The binder covers a largely hydrophobic patch on a bacterial CYTH domain-containing protein, where several β-strands meet a helix and charged side chains line the rim.

Target sequence: MAGAGNRYREVERKFLVNALPDNLESYPHSRIEQGYLAIAPAGVQVRLRKASGARSLTYKRALGGSREEREIKLTQEQFDILWPATEGKRLTKTRYDIPLGKRVVEIDVYSGAHEGLIVAEVEFRDEESARSFQPPDWLGDDVTHDARYSNQLLAGDFQQPSI

Starting design, an 80-residue minibinder: MKYRVSKLALVLADWLAEAAGGPPKYEFIGETVEENLEELKKFEEVIVEISEENMEIAKELFENYPVEKLFLKDVKKIKQ

Backbone model:
């Protein structure tokens, strides 16, 4: 889908981290800066993200047990035009890709306002795979549905735009 | 009236309107993002028909953005 972004579904679970793997820096990783242009009740959001030189604009909407996502890539000029509108609604983290069997666990190490926060995310093909997943001992509490770890809370307060 | 608008402005207006009020309020920007997908692949700008009423709504939606740089950077009215 050119220019309008790709539409897809995401099934994921989030966990706190009891213990980080040794040699974390040896895994693939990138610094992520992201900010929000819109956050609405029921998990609707419009987001800018920059990671490893790649820049994107993303729409997310909760669909019960999954999320609809639409994403387009941005040039630096497009990103820079939009970025000021995210002031006060930003977060920064480093994401490490850690193998777990045939899966990849994304470990987000937050910085700045949330220094010390570490959250793991695991993506699943479908809801049944997500429900049956048994986290290893180094993953802690499942916080998938804990609003305290939502992007909107971590990025700061954001009121729905008036129309 | 018909306008030449950037793809980014079209997508952003559609997504922001959807976030603010459910279904897009801005059918005015021509076709929905879904209906325009193949045309958007071909061009960095598209031609959309926008009523004066809907143009005012679009300006309000982008109130906090640099409209000249994003939505109307090189906007040209197209004679019908």
């Amino acid at each position: 889908m050119a220019g309008a972004g790709n539409r897809y579904r995401e099934v994921e679970r989030k966990f706190l981290v009891n213990a980080l793997p040794d040699n974390l820096e040896s895994y693939p990783h990138s610094r992520i800066e992201q900010g929000y242009l819109a956050i609405a009740p029921a998990g609707v959001q419009v987001r800018l993200r920059k990671a490893s030189g790649a820049r994107s604009l993303t729409y997310k909407r909760a669909l019960g047990g999954s999320r609809e996502e639409r994403e387009i890539k941005l040039t630096q000029e497009q990103f820079d035009i939009l970025w000021p509108a995210t002031e006060g609604k930003r977060l920064t983290k480093t994401r490490y890709d850690i193998p777990l069997g045939k899966r990849v666990v994304e470990i987000d190490v937050y910085s700045g306002a949330h220094e010390g926060l570490i959250v793991a995310e695991v993506e699943f093909r479908d809801e049944e795979s997500a429900r049956s997943f048994q986290p290893p001992d180094w993953l802690g509490d499942d916080v998938t549905h804990d609003a305290r770890y939502s992007n909107q809370l971590l990025a700061g307060d954001f009121q729905q735009p008036s129309i | 009236m018909k306008y030449r608008v950037s793809k980014l402005a079209l997508v952003l207006a559609d997504w922001l309107a959807e976030a603010a009020g459910g279904p897009p309020k801005y059918e005015f920007i021509g076709e929905t993002v879904e209906e325009n997908l193949e045309e958007l692949k071909k061009f960095e700008e598209v031609i959309v028909e926008i009523s004066e009423e809907n143009m005012e709504i679009a300006k309000e939606l982008f109130e906090n953005y640099p409209v000249e740089k994003l939505f109307l950077k090189d906007v040209k009215k197209i004679k019908q």

The binder's first helix supplies most of the initial interface, with L8 against the target helix and L12, W15 and L16 on the strands. Every structure described here, and every gain or loss in binding, is calculated rather than measured.

## Variant 1: W15F, K25P, K41L

Binder W15 lies across target V46, L57, T58, Y59, R70, E71 and I72, while K25 and K41, in the binder's second helix, make no lasting target contact. Together, the substitutions are predicted to boost binding, and this variant becomes the baseline. The binder shifts, and F15 keeps the tryptophan's contacts except E71 and I72. A smaller aromatic ring may fit the strands more easily, although its effect cannot be separated from the other changes.

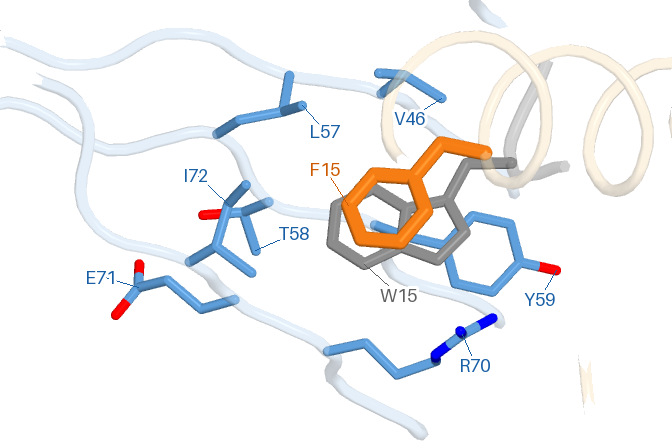
W15F, with the old side chain gray, the new one orange, and target residues including V46, L57, Y59 and I72 blue. In every panel, a dashed line is a polar contact in that particular model; the discussion ignores those that don't recur across predictions.

## Variant 2: F15Y, E18A, K69I

Binder F15 sits on the strands, E18 touches target Y59 and forms a salt bridge with R70, and binder K69 grazes target I81. The variant is predicted to bind worse than the baseline. No reliable complex emerges, but burying a hydroxyl or removing the salt bridge could be responsible.

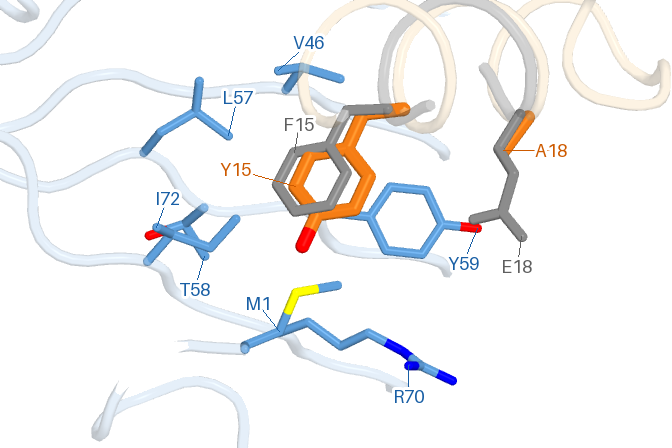
F15Y and E18A beside target V46, L57, Y59 and R70.

## Variant 3: E18D, E38Q, Y65V

Binder E18 meets target Y59 and R70, loop residue Y65 rests on target L37, L82 and A85, and E38 lies off the interface. Replacing them is predicted to diminish binding. D18 hydrogen-bonds to target Y59 and pairs with R61 instead of R70, while V65 reaches only target A85. The new polar contacts may not compensate for the reduced hydrophobic coverage.

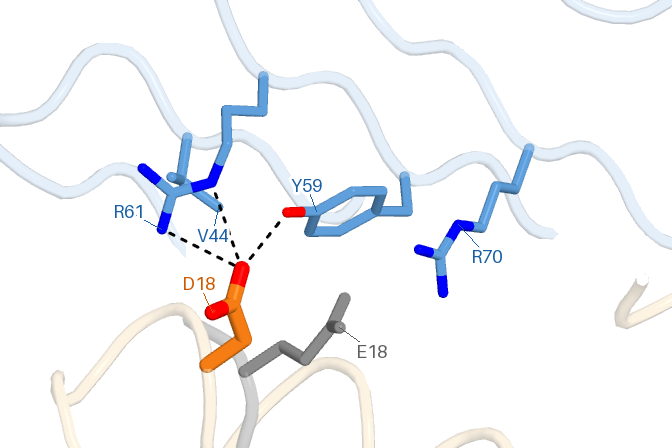
E18D among target V44, Y59, R61 and R70.

## Variant 4: P23L, P25K

Neither binder P23, in a loop, nor P25, in the second helix, consistently touches the target. This variant is predicted to bind far worse, and its placement is uncertain. Contacts do not explain the loss, though proline's rigidity may help shape the turn after the first helix.

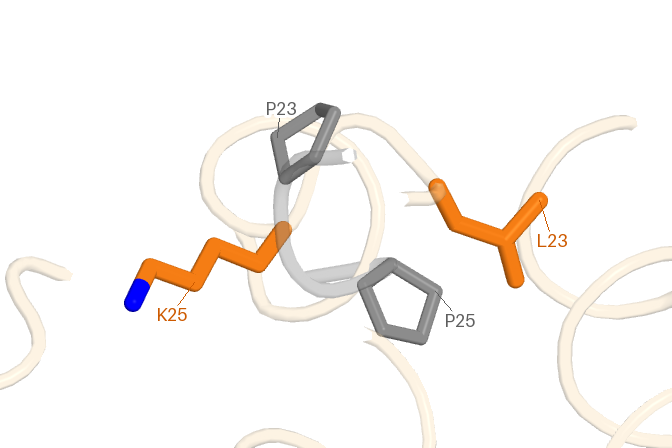
P23L and P25K overlaid on the baseline complex, with no target residue close enough to show.

## Variant 5: V11I, F15D

Binder V11 touches target I72, and F15 covers target V46, L57, T58, Y59 and R70. The pair of substitutions is predicted to diminish binding. I11 keeps its partner, whereas D15 forms salt bridges with target R7 and R70 and retains packing only against Y59. Binder L12 gains target L82, and binder E18 loses its salt bridge. A short, charged side chain probably replaces the ring poorly on this nonpolar surface.

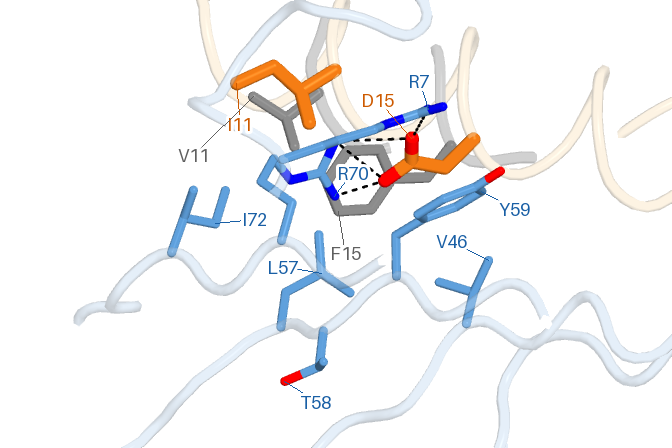
V11I and F15D with target R7, V46, Y59, R70 and I72.

## Variant 6: L8I, V11I, Y65W

Binder L8 lies against target Q78 and L82, V11 against target I72, and Y65 against target L37, L82 and A85. The result is predicted to bind much worse, with no well-defined docking. Branched isoleucines may fit the helical face poorly, or tryptophan may crowd the loop.

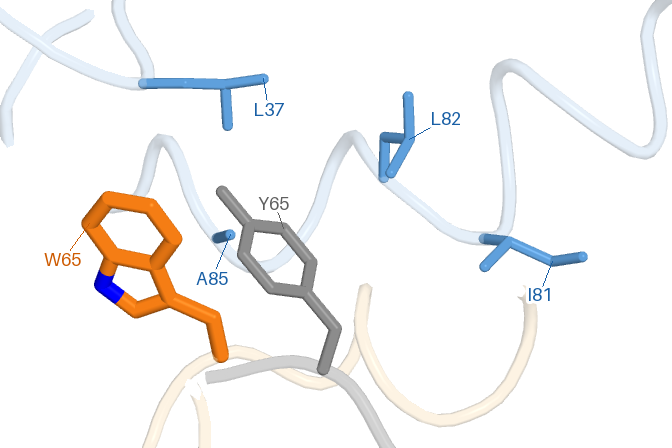
Y65W overlaid on the baseline complex near target L37, I81, L82 and A85.

## Variant 7: F15V, Y65T

Binder F15 covers the strands around target L57, and binder Y65 covers the area around target A85. Shrinking both is predicted to diminish binding. The new contacts cannot be assigned with confidence, but the shorter side chains plausibly leave hydrophobic surface uncovered.

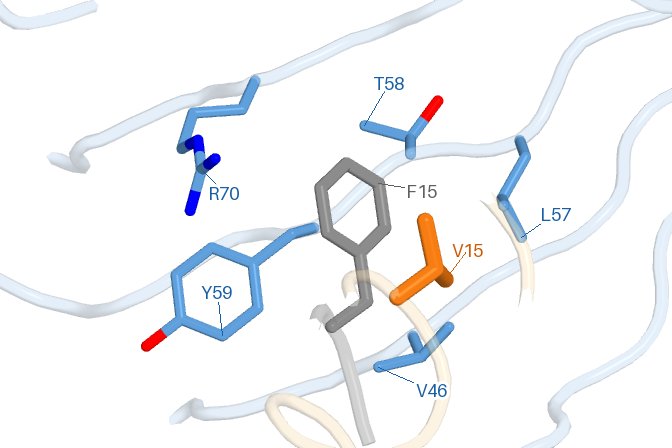
F15V overlaid on the baseline complex beside target V46, L57, Y59 and R70.

## Variant 8: L12K, F15L, N64Y

Binder L12 brushes target L37 and L82, F15 occupies the strand patch, and N64 just reaches target A85. These substitutions are predicted to diminish binding sharply, leaving no dependable bound arrangement. A lysine charge within the hydrophobic face is one possible cause, and loss of the ring is another.

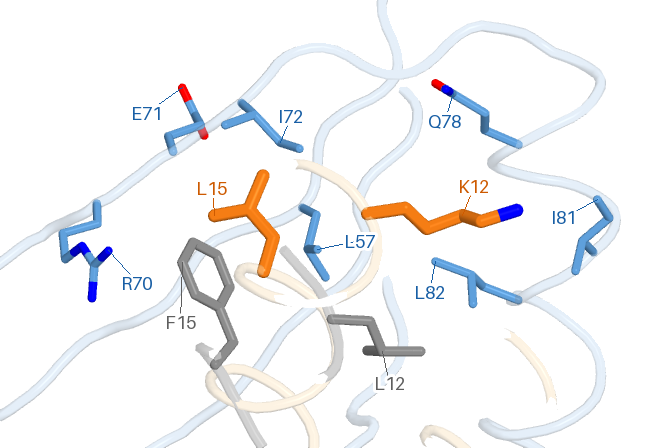
L12K and F15L overlaid on the baseline complex near target L57, R70, I72 and L82.

## Variant 9: L16Y, A19Y

Binder L16 lightly contacts target A38, and A19 skims target A38, A40, V44, V46 and Y59. With both tyrosines, the design is predicted to bind worse. Its position is unresolved, perhaps because this end of the helix lies too near the strands to accommodate large rings.

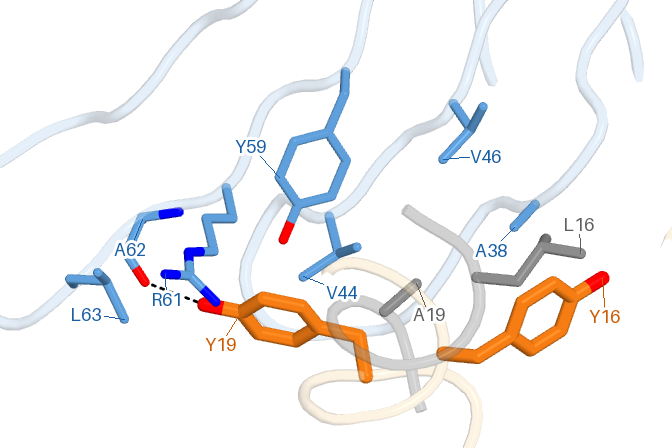
L16Y and A19Y near target A38, V44, V46 and Y59.

## Variant 10: L12F, Y65M

Binder L12 sits at the edge of target L37 and L82, both of which binder Y65 contacts along with target A85. The variant is predicted to bind far worse and has no clear orientation on the target. Phenylalanine may crowd this shared area, or flexible methionine may cover it less well than tyrosine.

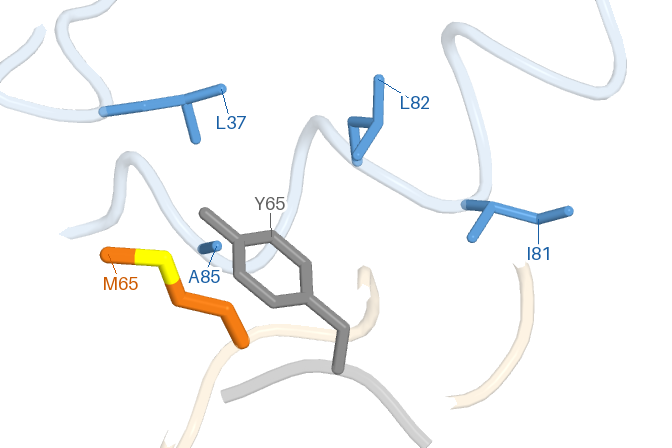
Y65M beside target L37, I81, L82 and A85.

## Variant 11: P25K, G30A

Binder P25 and G30 belong to the second helix and have no persistent target contacts. Changing them is predicted to boost binding greatly, making this the new baseline. K25 and A30 also stay off the interface, but the binder repositions. Its L8 gains target L74, and its L12 settles onto target L57 and L82. Binder E18 loses its salt bridge, and Y65 leaves target L37 and A85.

The benefit appears indirect, possibly because alanine stabilizes a helix better than glycine. Neither substitution is tested alone, however, and P25K accompanies the opposite outcome in variant 4.

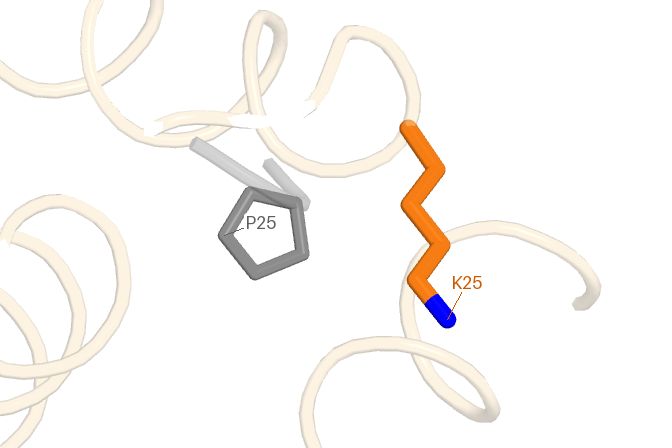
P25K with the previous binder overlaid on the new complex and no target residue close enough to show.

## Variant 12: A19I, E34L

Binder A19 grazes target A38, A40, V44 and V46, while binder E34 lies outside the interface. Relative to the new baseline, the variant is predicted to bind much worse. It cannot be placed reliably, which, like variant 9, suggests limited room at position 19, although E34L may contribute.

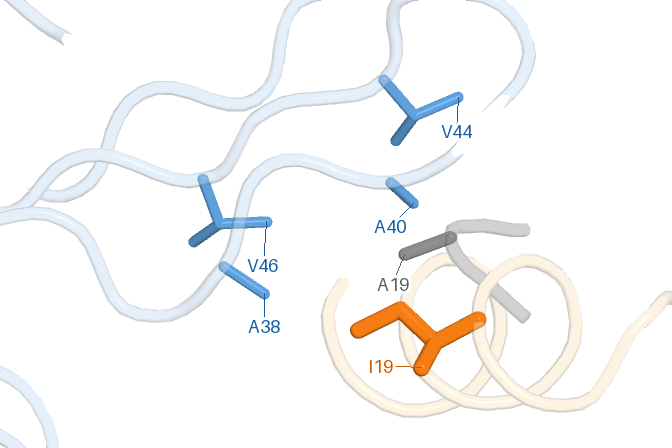
A19I facing target A38, A40, V44 and V46.

## Variant 13: F15L, E34K

Binder F15 now contacts target V46, L57, Y59 and R70, and binder E34 has no regular target partner. The substitutions are predicted to diminish binding. L15 retains only V46 and Y59, and K34 remains off the interface. Binder D14 and E18 gain salt bridges to target R61, and E18 reaches target V44. However, binder L8 and L12 both lose target L82, and L12 also loses target L57. Added salt bridges again seem a poor exchange for hydrophobic packing.

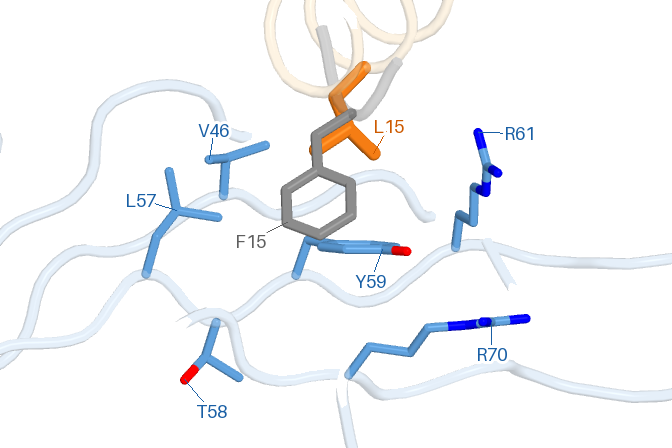
F15L with target V46, L57, Y59, R61 and R70.

## Variant 14: L12F, L16Y, E18A

Binder L12 rests on target L57 and L82, L16 on target V46, and E18 on target Y59. This combination is predicted to diminish binding severely and yields no trustworthy complex. The larger rings may hold the helix away from the strands, while alanine probably cannot reach Y59.

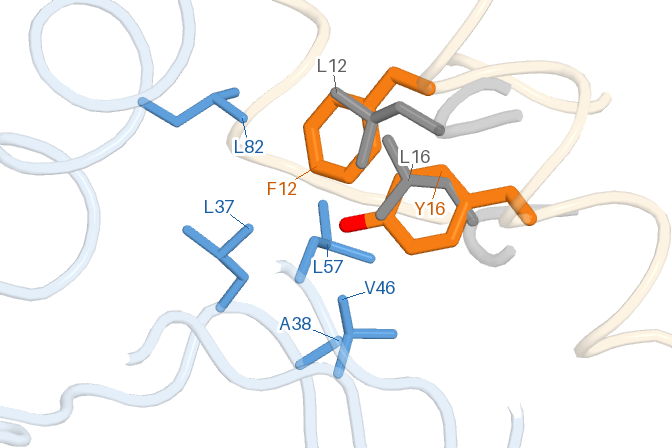
L12F and L16Y among target L37, A38, V46, L57 and L82.

## Variant 15: L12V, A19K, L37F

Binder L12 spans target L57 and L82, and A19 lies close to target A38, A40, V44 and V46. The binder's own L37 makes no lasting target contact. The variant is predicted to bind far worse, with its docking undetermined. Valine may be too short, lysine may be too large and polar for its site, or F37 may disturb the fold.

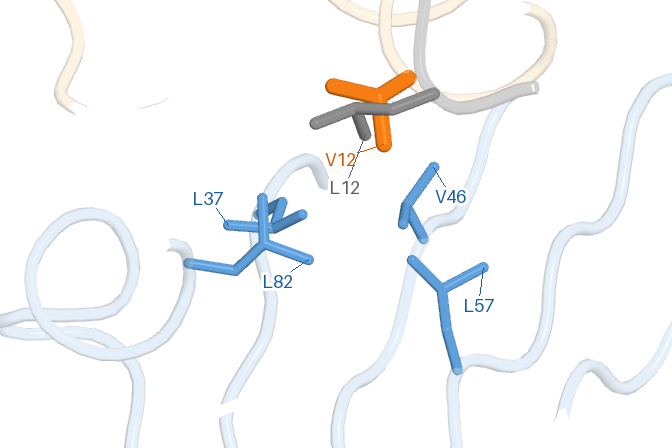
L12V beside target L37, V46, L57 and L82.

## Final design and target preferences

Variant 11 is the best design overall. It differs from the start by W15F, G30A and K41L, with K25 restored, and is predicted to bind far better than the starting design.

Final sequence: MKYRVSKLALVLADFLAEAAGGPPKYEFIAETVEENLEELLKFEEVIVEISEENMEIAKELFENYPVEKLFLKDVKKIKQ

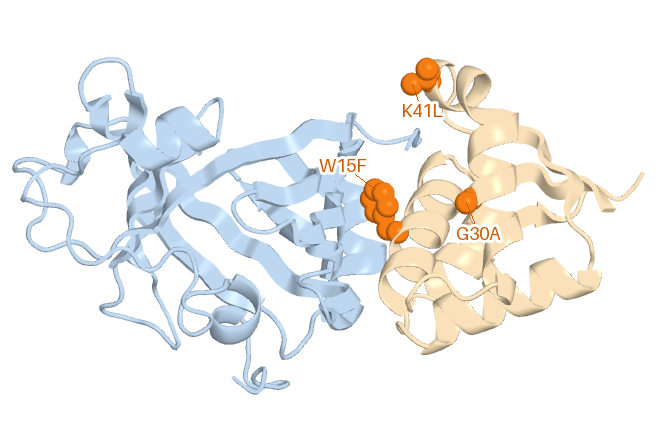
The final complex, with the target pale blue, the binder pale orange and side chains that differ from the start as orange spheres.

The predictions favor a helix with a closely fitted hydrophobic face. In the confidently modelled final complex, binder F15 covers target V46, L57, Y59 and R70. Medium-sized aliphatic residues complete that face: L8 on target L74, Q78 and L82, V11 on target I72, L12 on target L57 and L82, and L16 on target V46.

Acidic side chains suit the rim, where binder D14 pairs with target R70 and E18 rests on target Y59. Further along the binder, Y65 contacts target A38, nonpolar V67 and L70 meet target L82, and the long side chains of K69 and K73 lie against target I81, with K73 also reaching target E77.

Because every variant combines substitutions, preferences at single positions remain inferences. The predictions favor phenylalanine at binder position 15, leucine at 8, 12 and 16, alanine at 19 and tyrosine at 65, supported by P23, K25, A30 and L41 away from the interface. They disfavor extra bulk at 12, 16 or 19, charge within the hydrophobic face, and salt bridges gained at the expense of nonpolar contact.